Nanobody substitutions at the molybdopterin synthase catalytic subunit

The target is the catalytic subunit of bacterial molybdopterin synthase, and the binder is a nanobody. Both are numbered from 1 along the chain shown.

Target sequence: MKVRLVRGPIDVAEMRARALSPNDGAVSVFEGAVRAEGDPDPIVALEYSAYEEMAIREMEKIREEALGRFAASDVLLVHRLGRLEVGEVSVAVVVAAPHRDAAFAACRFAIDELKAKAPIWKKEIRRGGGGAWVEPVEGA

Starting nanobody sequence: EVQLVESGGGLVQAGESLRLSCAASGSTSSIFAGGWYRQPPGKQREGVAAIAEKRPPVYAESVKGRFAISKANAKNTVYLQMNSLRPEDTAVYYCKVFIGGRFYWGQGTQVTVSS

Predicted complex (target, then binder):
Amino acid sequence: MKVRLVRGPIDVAEMRARALSPNDGAVSVFEGAVRAEGDPDPIVALEYSAYEEMAIREMEKIREEALGRFAASDVLLVHRLGRLEVGEVSVAVVVAAPHRDAAFAACRFAIDELKAKAPIWKKEIRRGGGGAWVEPVEGA
Amino acid sequence: EVQLVESGGGLVQAGESLRLSCAASGSTSSIFAGGWYRQPPGKQREGVAAIAEKRPPVYAESVKGRFAISKANAKNTVYLQMNSLRPEDTAVYYCKVFIGGRFYWGQGTQVTVSS
Repeated sequence: MKVRLVRGPIDVAEMRARALSPNDGAVSVFEGAVRAEGDPDPIVALEYSAYEEMAIREMEKIREEALGRFAASDVLLVHRLGRLEVGEVSVAVVVAAPHRDAAFAACRFAIDELKAKAPIWKKEIRRGGGGAWVEPVEGA
Repeated sequence: EVQLVESGGGLVQAGESLRLSCAASGSTSSIFAGGWYRQPPGKQREGVAAIAEKRPPVYAESVKGRFAISKANAKNTVYLQMNSLRPEDTAVYYCKVFIGGRFYWGQGTQVTVSS
């Protein structure tokens, strides 16, 4: 599968291995990781939820658009759902292309569109026990 | 306990409109995300539309441009406006909402579109 929602750790190495073909000279990888942000009550974990079928459809549309707009050979998108601790990878985008410009451009496009369009949201879990459900923010 | 009340279904002619409503009660939280699914006769349930806080809704390709989802926080209700209805839109429509950190399903409402 080129587009996936998973509830366990994302295997980015497997994604890279599946993306490359003999005609590709570049691979671009984006990994979004949970970070400890907030002061004085920092985030210790995130919990991701989604409308799963609809999220998959949006991610598939994003993949097809990235392939159609850029000279990329393949685009893989994986988002993790459920509880993630600080340092764990929540989303990975892997792009293979003949040349680096297409690899960078398609990868940036795919992650920006995923954060803007897919019906995936997160709850910030803090050491103090508070938290709020938050949609992904652009540019974060 | 959260309870969902769906309304607005029925029998209509092709080209007409219907508005489905899904009102949540029994929670101190507002609906964070709202969605509609449908199950056509003899087919699997499929996602129709979804909306969450602070971003544009998403739609199945077959309804894009004809259906509009919205959420009214003051009424704790999710709506599906269905315009230019076609016989292919005939299905049981279910709301699925995310409220209080959990998903809940409505009981379903029949929409029948005749030629």

Structures and binding outcomes alike are computed from models, not measured, so every effect on binding described here is a prediction.

The first mutant carries A50I/Y59F in CDR2 of the starting design, which serves as the current lead. Its predicted affinity falls, and the starting design stays in place. In the lead, the binder's Ala50 rests against the target's Tyr51 and Met54, while the backbone of the binder's Tyr59 hydrogen-bonds to the target's Lys61. The mutant's modelled placement is too uncertain for its new contacts to be read. Isoleucine is much larger than alanine and may crowd a close-fitting spot, but the two substitutions are not separated here.

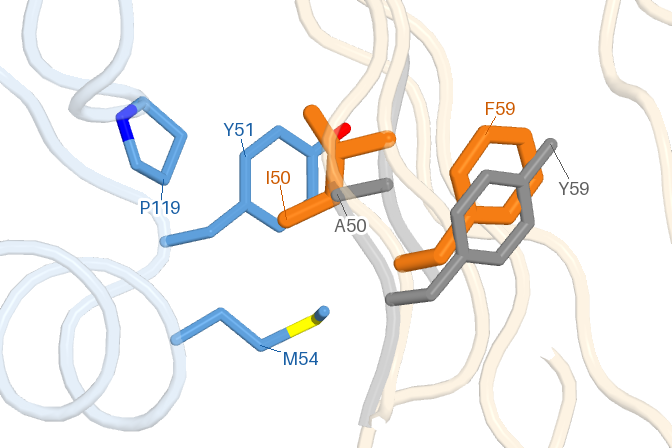
A50I and Y59F, with the old side chains in gray, the new ones in orange and the target's Tyr51, Met54 and Pro119 in blue. Throughout, dashed lines are the polar contacts of just the one model drawn; only those that persist from model to model count as bonds in the text.

The next mutant has a single substitution, G35V, in CDR1. It is predicted to bind far more weakly than the current lead, which is kept. Gly35 has no side chain, and its backbone hydrogen-bonds to the target's Tyr51. With valine the model gives no reliable placement, so the fate of that bond is unknown. The likely problem is size: valine brings bulk to a position where the lead has none.

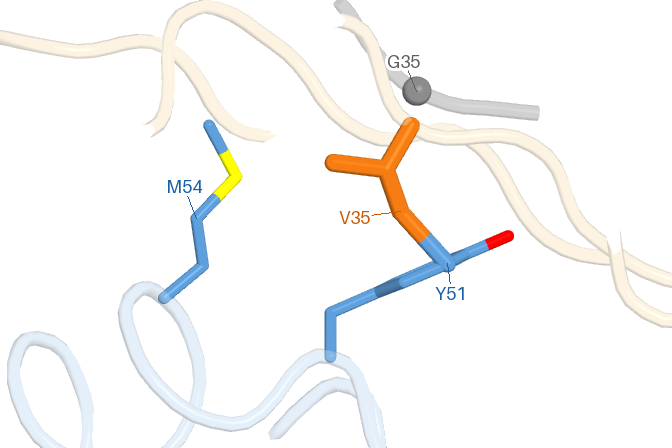
G35V, drawn with the target's Tyr51 and Met54.

R55D changes a CDR2 residue whose side chain hydrogen-bonds to the backbone of the target's Lys117 and Ala118 and also lies against Ala118. This mutant ranks far lower than the current lead and is set aside. Its predicted position is again too unsure to show what Asp55 touches. Aspartate is shorter than arginine and carries the opposite charge, so it probably cannot replace that reach along the target's backbone.

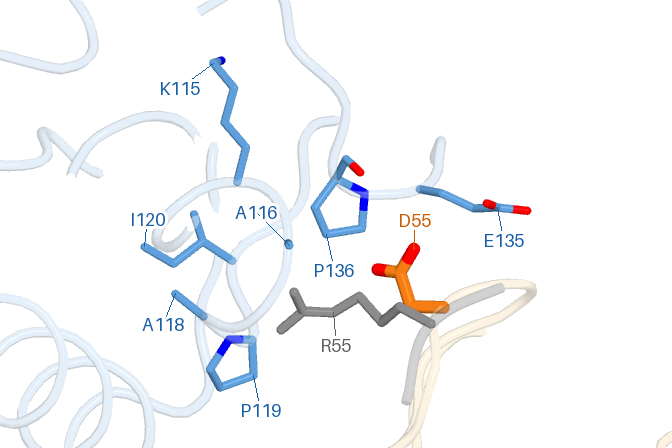
R55D, drawn with the target's Lys115, Ala116, Ala118, Pro119, Ile120, Glu135 and Pro136.

K54H, also in CDR2, leaves predicted affinity about where it was, and the current lead does not change. The binder's Lys54 has only a marginal contact with the target's Glu135, and His54 has no lasting contact with the target at all. Since the lysine side chain does so little in the model, it is reasonable that losing it costs little.

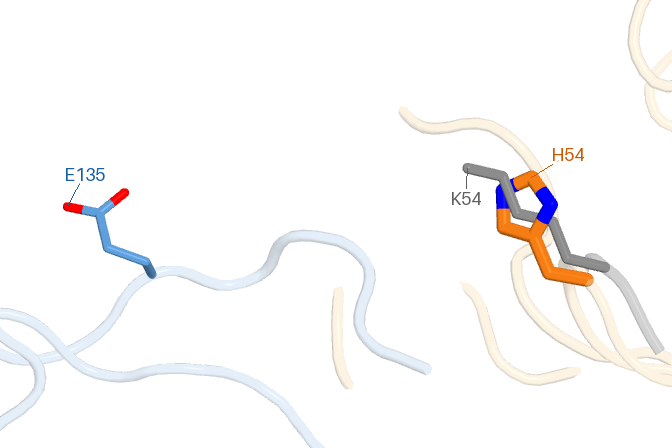
K54H, drawn with the target's Glu135.

R102E reverses the charge of a CDR3 residue. The mutant is a far better predicted binder than the starting design and becomes the current lead. The contacts at the site do not say why, because neither Arg102 nor Glu102 holds a steady contact with the target. What does change is in CDR2, where the backbones of the binder's Lys54 and Arg55 now hydrogen-bond to the target's Glu135. Those bonds accompany the gain, but how a distant charge change would bring them about is not shown.

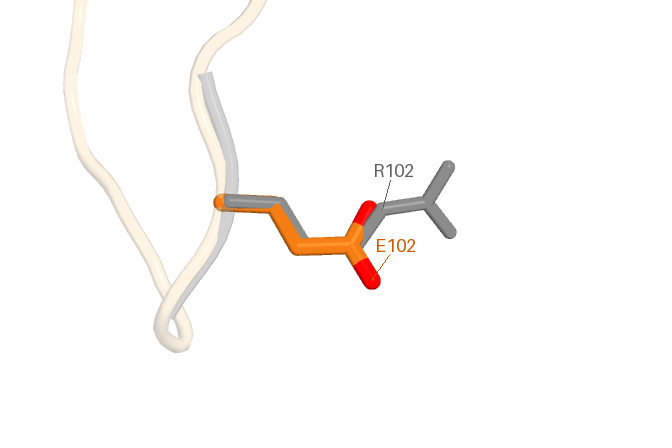
R102E, with no target residue close enough to be drawn.

On this new lead, G34L/V58S pairs a CDR1 substitution with one in CDR2. Predicted affinity decreases sharply, so the lead with Glu102 stays. The backbone bond from position 34 to the target's Tyr51 survives the change to leucine. At position 58, valine packs against the target's Glu58 and Pro119, whereas serine hydrogen-bonds to Glu58 and loses Pro119. The binder's Arg55 also loses its packing on the target's Glu135. Serine is smaller and more polar, which may suit the proline poorly, though Leu34 could equally be at fault.

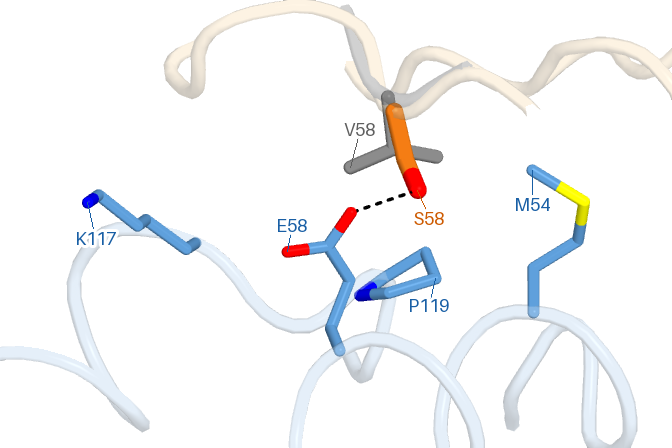
V58S, drawn with the target's Met54, Glu58, Lys117 and Pro119.

G34A/R55K is predicted to bind about as tightly as the current lead, which is retained. The backbone of Ala34 still hydrogen-bonds to the target's Tyr51. In the lead, the binder's Arg55 forms a salt bridge with the target's Glu135, packs on Ala116 and Glu135, and uses its side chain to bond to the backbone of Ala118 and Ile120. Lys55 gives up the salt bridge, but its side chain bonds to the backbone of the target's Lys115, Ala118 and Ile120, and it packs on Pro136. Lysine is also long and positively charged, which may be why the exchange is tolerated.

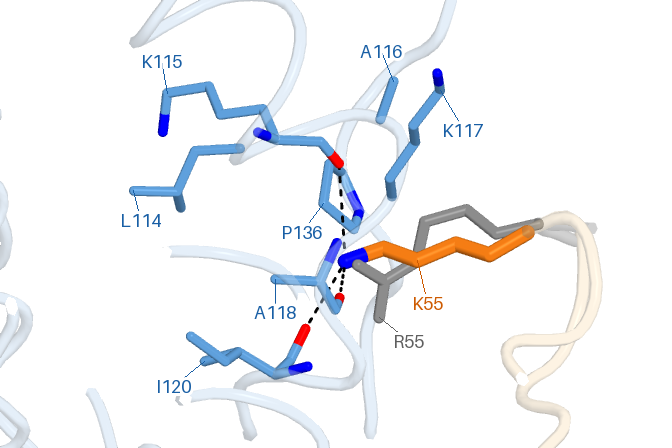
R55K, drawn with the target's Leu114, Lys115, Ala116, Lys117, Ala118, Ile120 and Pro136.

A52I/E53S alters two neighbors in CDR2. The mutant ranks higher than the current lead and replaces it. Ala52 packs on the target's Glu135, while Ile52 covers Pro119 and Trp121. The backbone of Glu53 bonds to the target's Glu135, while Ser53 packs on Glu138 instead. Around them, the binder's Phe32 trades the target's Trp133 and Val134 for Pro136, and Lys54 loses its backbone bond to Glu135. The larger nonpolar side chain at 52 plausibly helps by covering nonpolar surface, but the share owed to Ser53 is unknown.

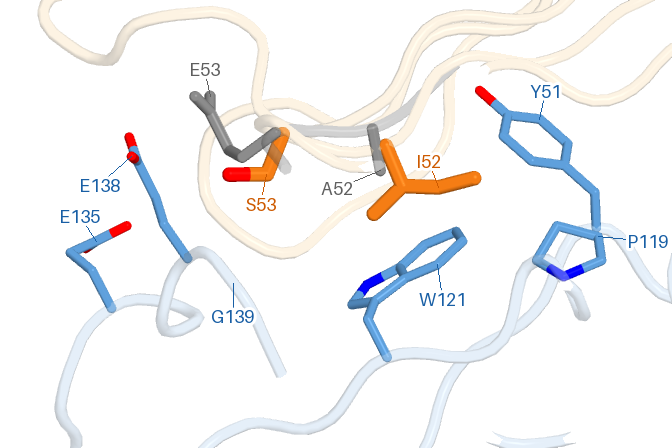
A52I and E53S, drawn with the target's Tyr51, Pro119, Trp121, Glu135, Glu138 and Gly139.

K54E/P57I is built on that lead, again in CDR2. Predicted affinity increases once more, and this mutant is carried forward. Position 54 stays marginal: Lys54 grazes the target's Glu138, and Glu54 grazes Glu135. Position 57 changes more, from no steady contact as proline to isoleucine packed on the target's Lys117, Ala118, Pro119 and Pro136. The binder's Phe32 returns to Trp133 and Val134 but leaves Pro136, and Ile52 adds Glu135. Against this, Ser53 loses Glu138 and the side chain of Arg55 loses its bond to the backbone of Ala118. The new nonpolar contact of Ile57 is the likelier source of the gain, though the pair is not split.

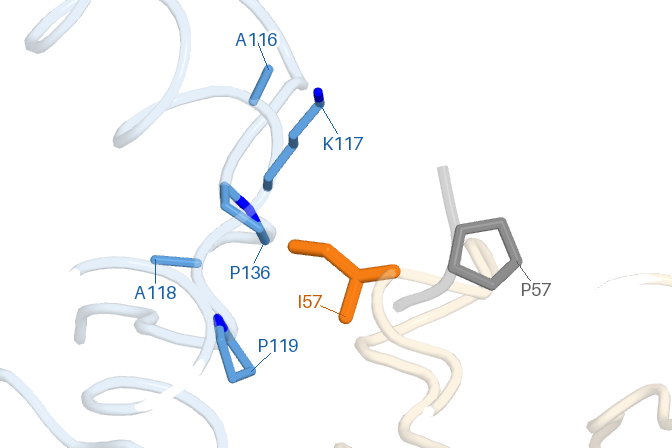
P57I, drawn with the target's Ala116, Lys117, Ala118, Pro119 and Pro136.

G34P/K96T touches CDR1 and CDR3 together. It is a far poorer predicted binder than the current lead, which remains. In the lead, the backbones of Gly34 and Lys96 both hydrogen-bond to the target's Tyr51. Pro34 is left with only a slight contact there, and Thr96 still packs on Tyr51 but without the bond. The binder's Ala33 no longer packs on Tyr51, and Ile57 loses Lys117 and Ala118. Losing two backbone bonds to one target residue fits the size of the drop, but which substitution matters more cannot be told.

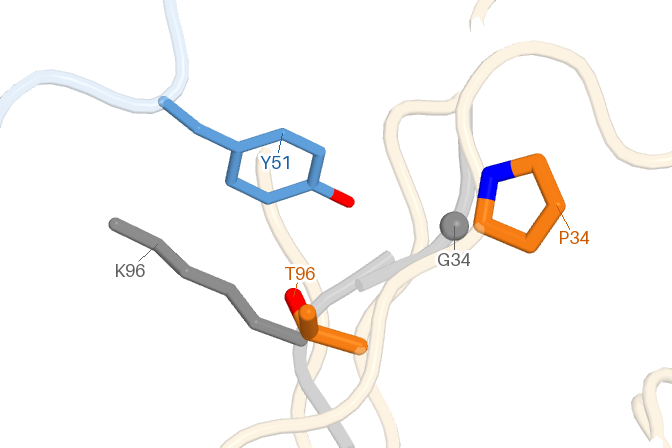
K96T and G34P, drawn with the target's Tyr51.

With G34Y/S53A, predicted affinity falls, and the current lead holds. Tyr34 keeps the backbone bond to the target's Tyr51. Ser53 both hydrogen-bonds to the target's Glu135 and packs on it, whereas Ala53 only packs. The binder's Ile57 also loses the target's Ala118. Alanine's side chain cannot hydrogen-bond, which may account for part of the loss, and the bulk of Tyr34 may account for the rest.

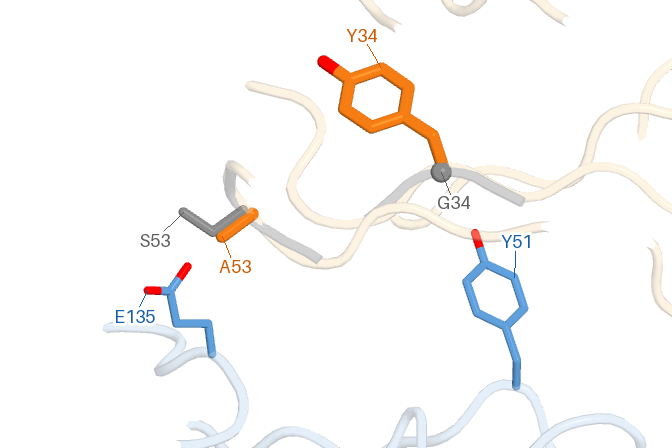
S53A and G34Y, drawn with the target's Tyr51 and Glu135.

G34D/Y59F gives a mutant that ranks level with the current lead, so nothing is carried forward. Asp34 keeps the backbone bond to the target's Tyr51. Tyr59 and Phe59 alike only brush the target's Arg57 and Glu58. Two contacts disappear elsewhere, the binder's Ala50 with Tyr51 and Ile57 with Ala118, without a visible cost in the ranking. The unchanged backbone bond may be what matters most here.

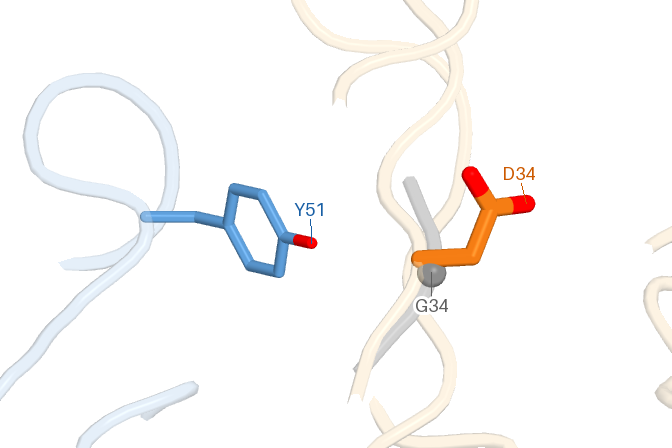
G34D, drawn with the target's Tyr51.

I52P stands alone, so its effect can be assigned. The mutant is predicted to bind much more weakly, and the current lead is kept. Ile52 packs on the target's Trp121, Glu135 and Pro136. Pro52 touches Pro119 and Trp121 but loses the other two. The disturbance spreads: the binder's Ile57 loses Lys117, Ala118 and Pro119, while Pro56 gains Lys117. Proline is nonpolar too, so polarity is not the issue; its rigid ring probably disturbs the neighboring part of the loop.

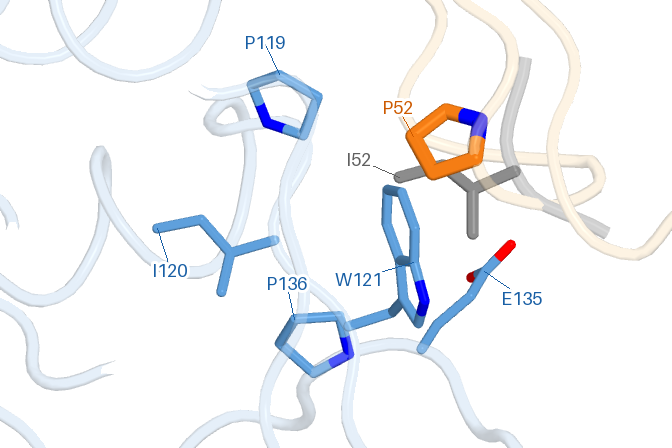
I52P, drawn with the target's Pro119, Ile120, Trp121, Glu135 and Pro136.

I52V/Y59K returns to the same position with a different partner. Predicted affinity is essentially unchanged, and the current lead stays. Val52 still packs on the target's Trp121, Glu135 and Pro136 and adds Pro119. Lys59 loses even the faint contact that Tyr59 has with Arg57 and Glu58. Valine is nonpolar and only slightly smaller than isoleucine, which fits the small effect.

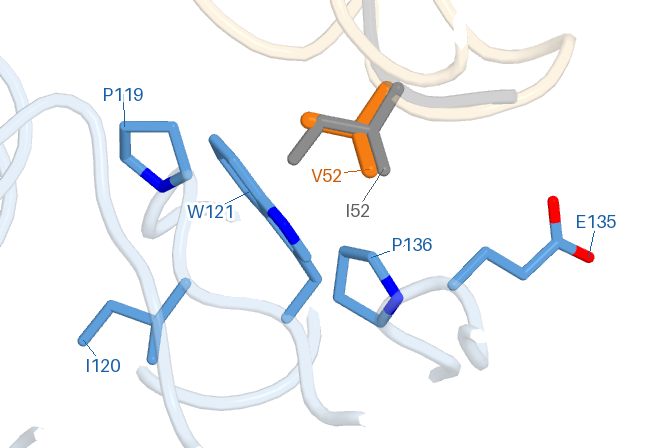
I52V, drawn with the target's Pro119, Ile120, Trp121, Glu135 and Pro136.

G34E/F98L joins CDR1 and CDR3. This mutant ranks far below the current lead and is dropped. In the lead, the binder's Phe98 packs on the target's Ser49, Trp121 and Trp133, and the backbone of Gly34 bonds to Tyr51. The model cannot place the mutant dependably, so neither new contact can be described. Leucine lacks the aromatic ring that faces two tryptophans, a plausible weakness, but Glu34 may contribute as well.

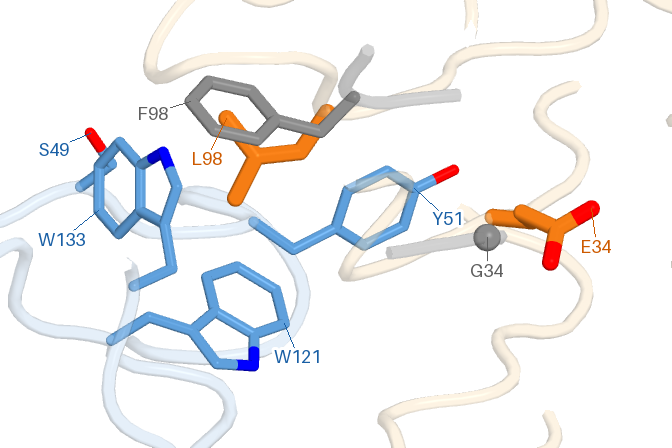
F98L and G34E, drawn with the target's Ser49, Tyr51, Trp121 and Trp133.

The overall best is therefore the mutant that introduced K54E/P57I. It differs from the starting design by A52I, E53S, K54E, P57I and R102E, and it ranks far higher.

Final nanobody sequence: EVQLVESGGGLVQAGESLRLSCAASGSTSSIFAGGWYRQPPGKQREGVAAIISERPIVYAESVKGRFAISKANAKNTVYLQMNSLRPEDTAVYYCKVFIGGEFYWGQGTQVTVSS

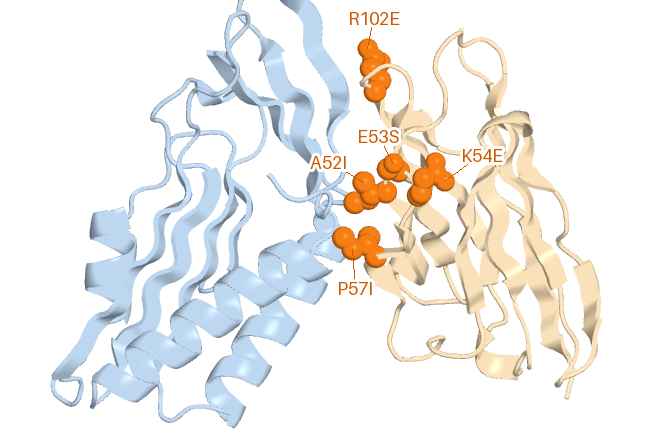
The whole final complex, with the target in pale blue, the binder in pale orange and the side chains that differ from the start as orange spheres.

The predictions favor a binder that holds the target's Tyr51 through its backbone at positions 33, 34, 35 and 96. Position 35 should stay glycine rather than valine. Position 34 tolerates alanine or aspartate in the pairs tried, while pairs with leucine, proline, tyrosine or glutamate do worse, so a retained backbone bond is not enough by itself. Aromatic side chains at 32, 98 and 103 cover the target's Trp121, with Trp133 also under 32 and 98; only 98 was varied, and never alone.

In CDR2, position 52 wants isoleucine or valine against Trp121, Glu135 and Pro136, and not proline. Isoleucine at 57 appears to extend this nonpolar cover. Position 55 wants a long, positive side chain that reaches the target's backbone, not aspartate. A small residue at 50 and valine at 58 look safest, and serine at 53 seems preferable to alanine, though all three readings come from paired substitutions. Positions 54 and 59 are forgiving. Glutamate at 102 is strongly favored over arginine, for reasons the contacts do not reveal.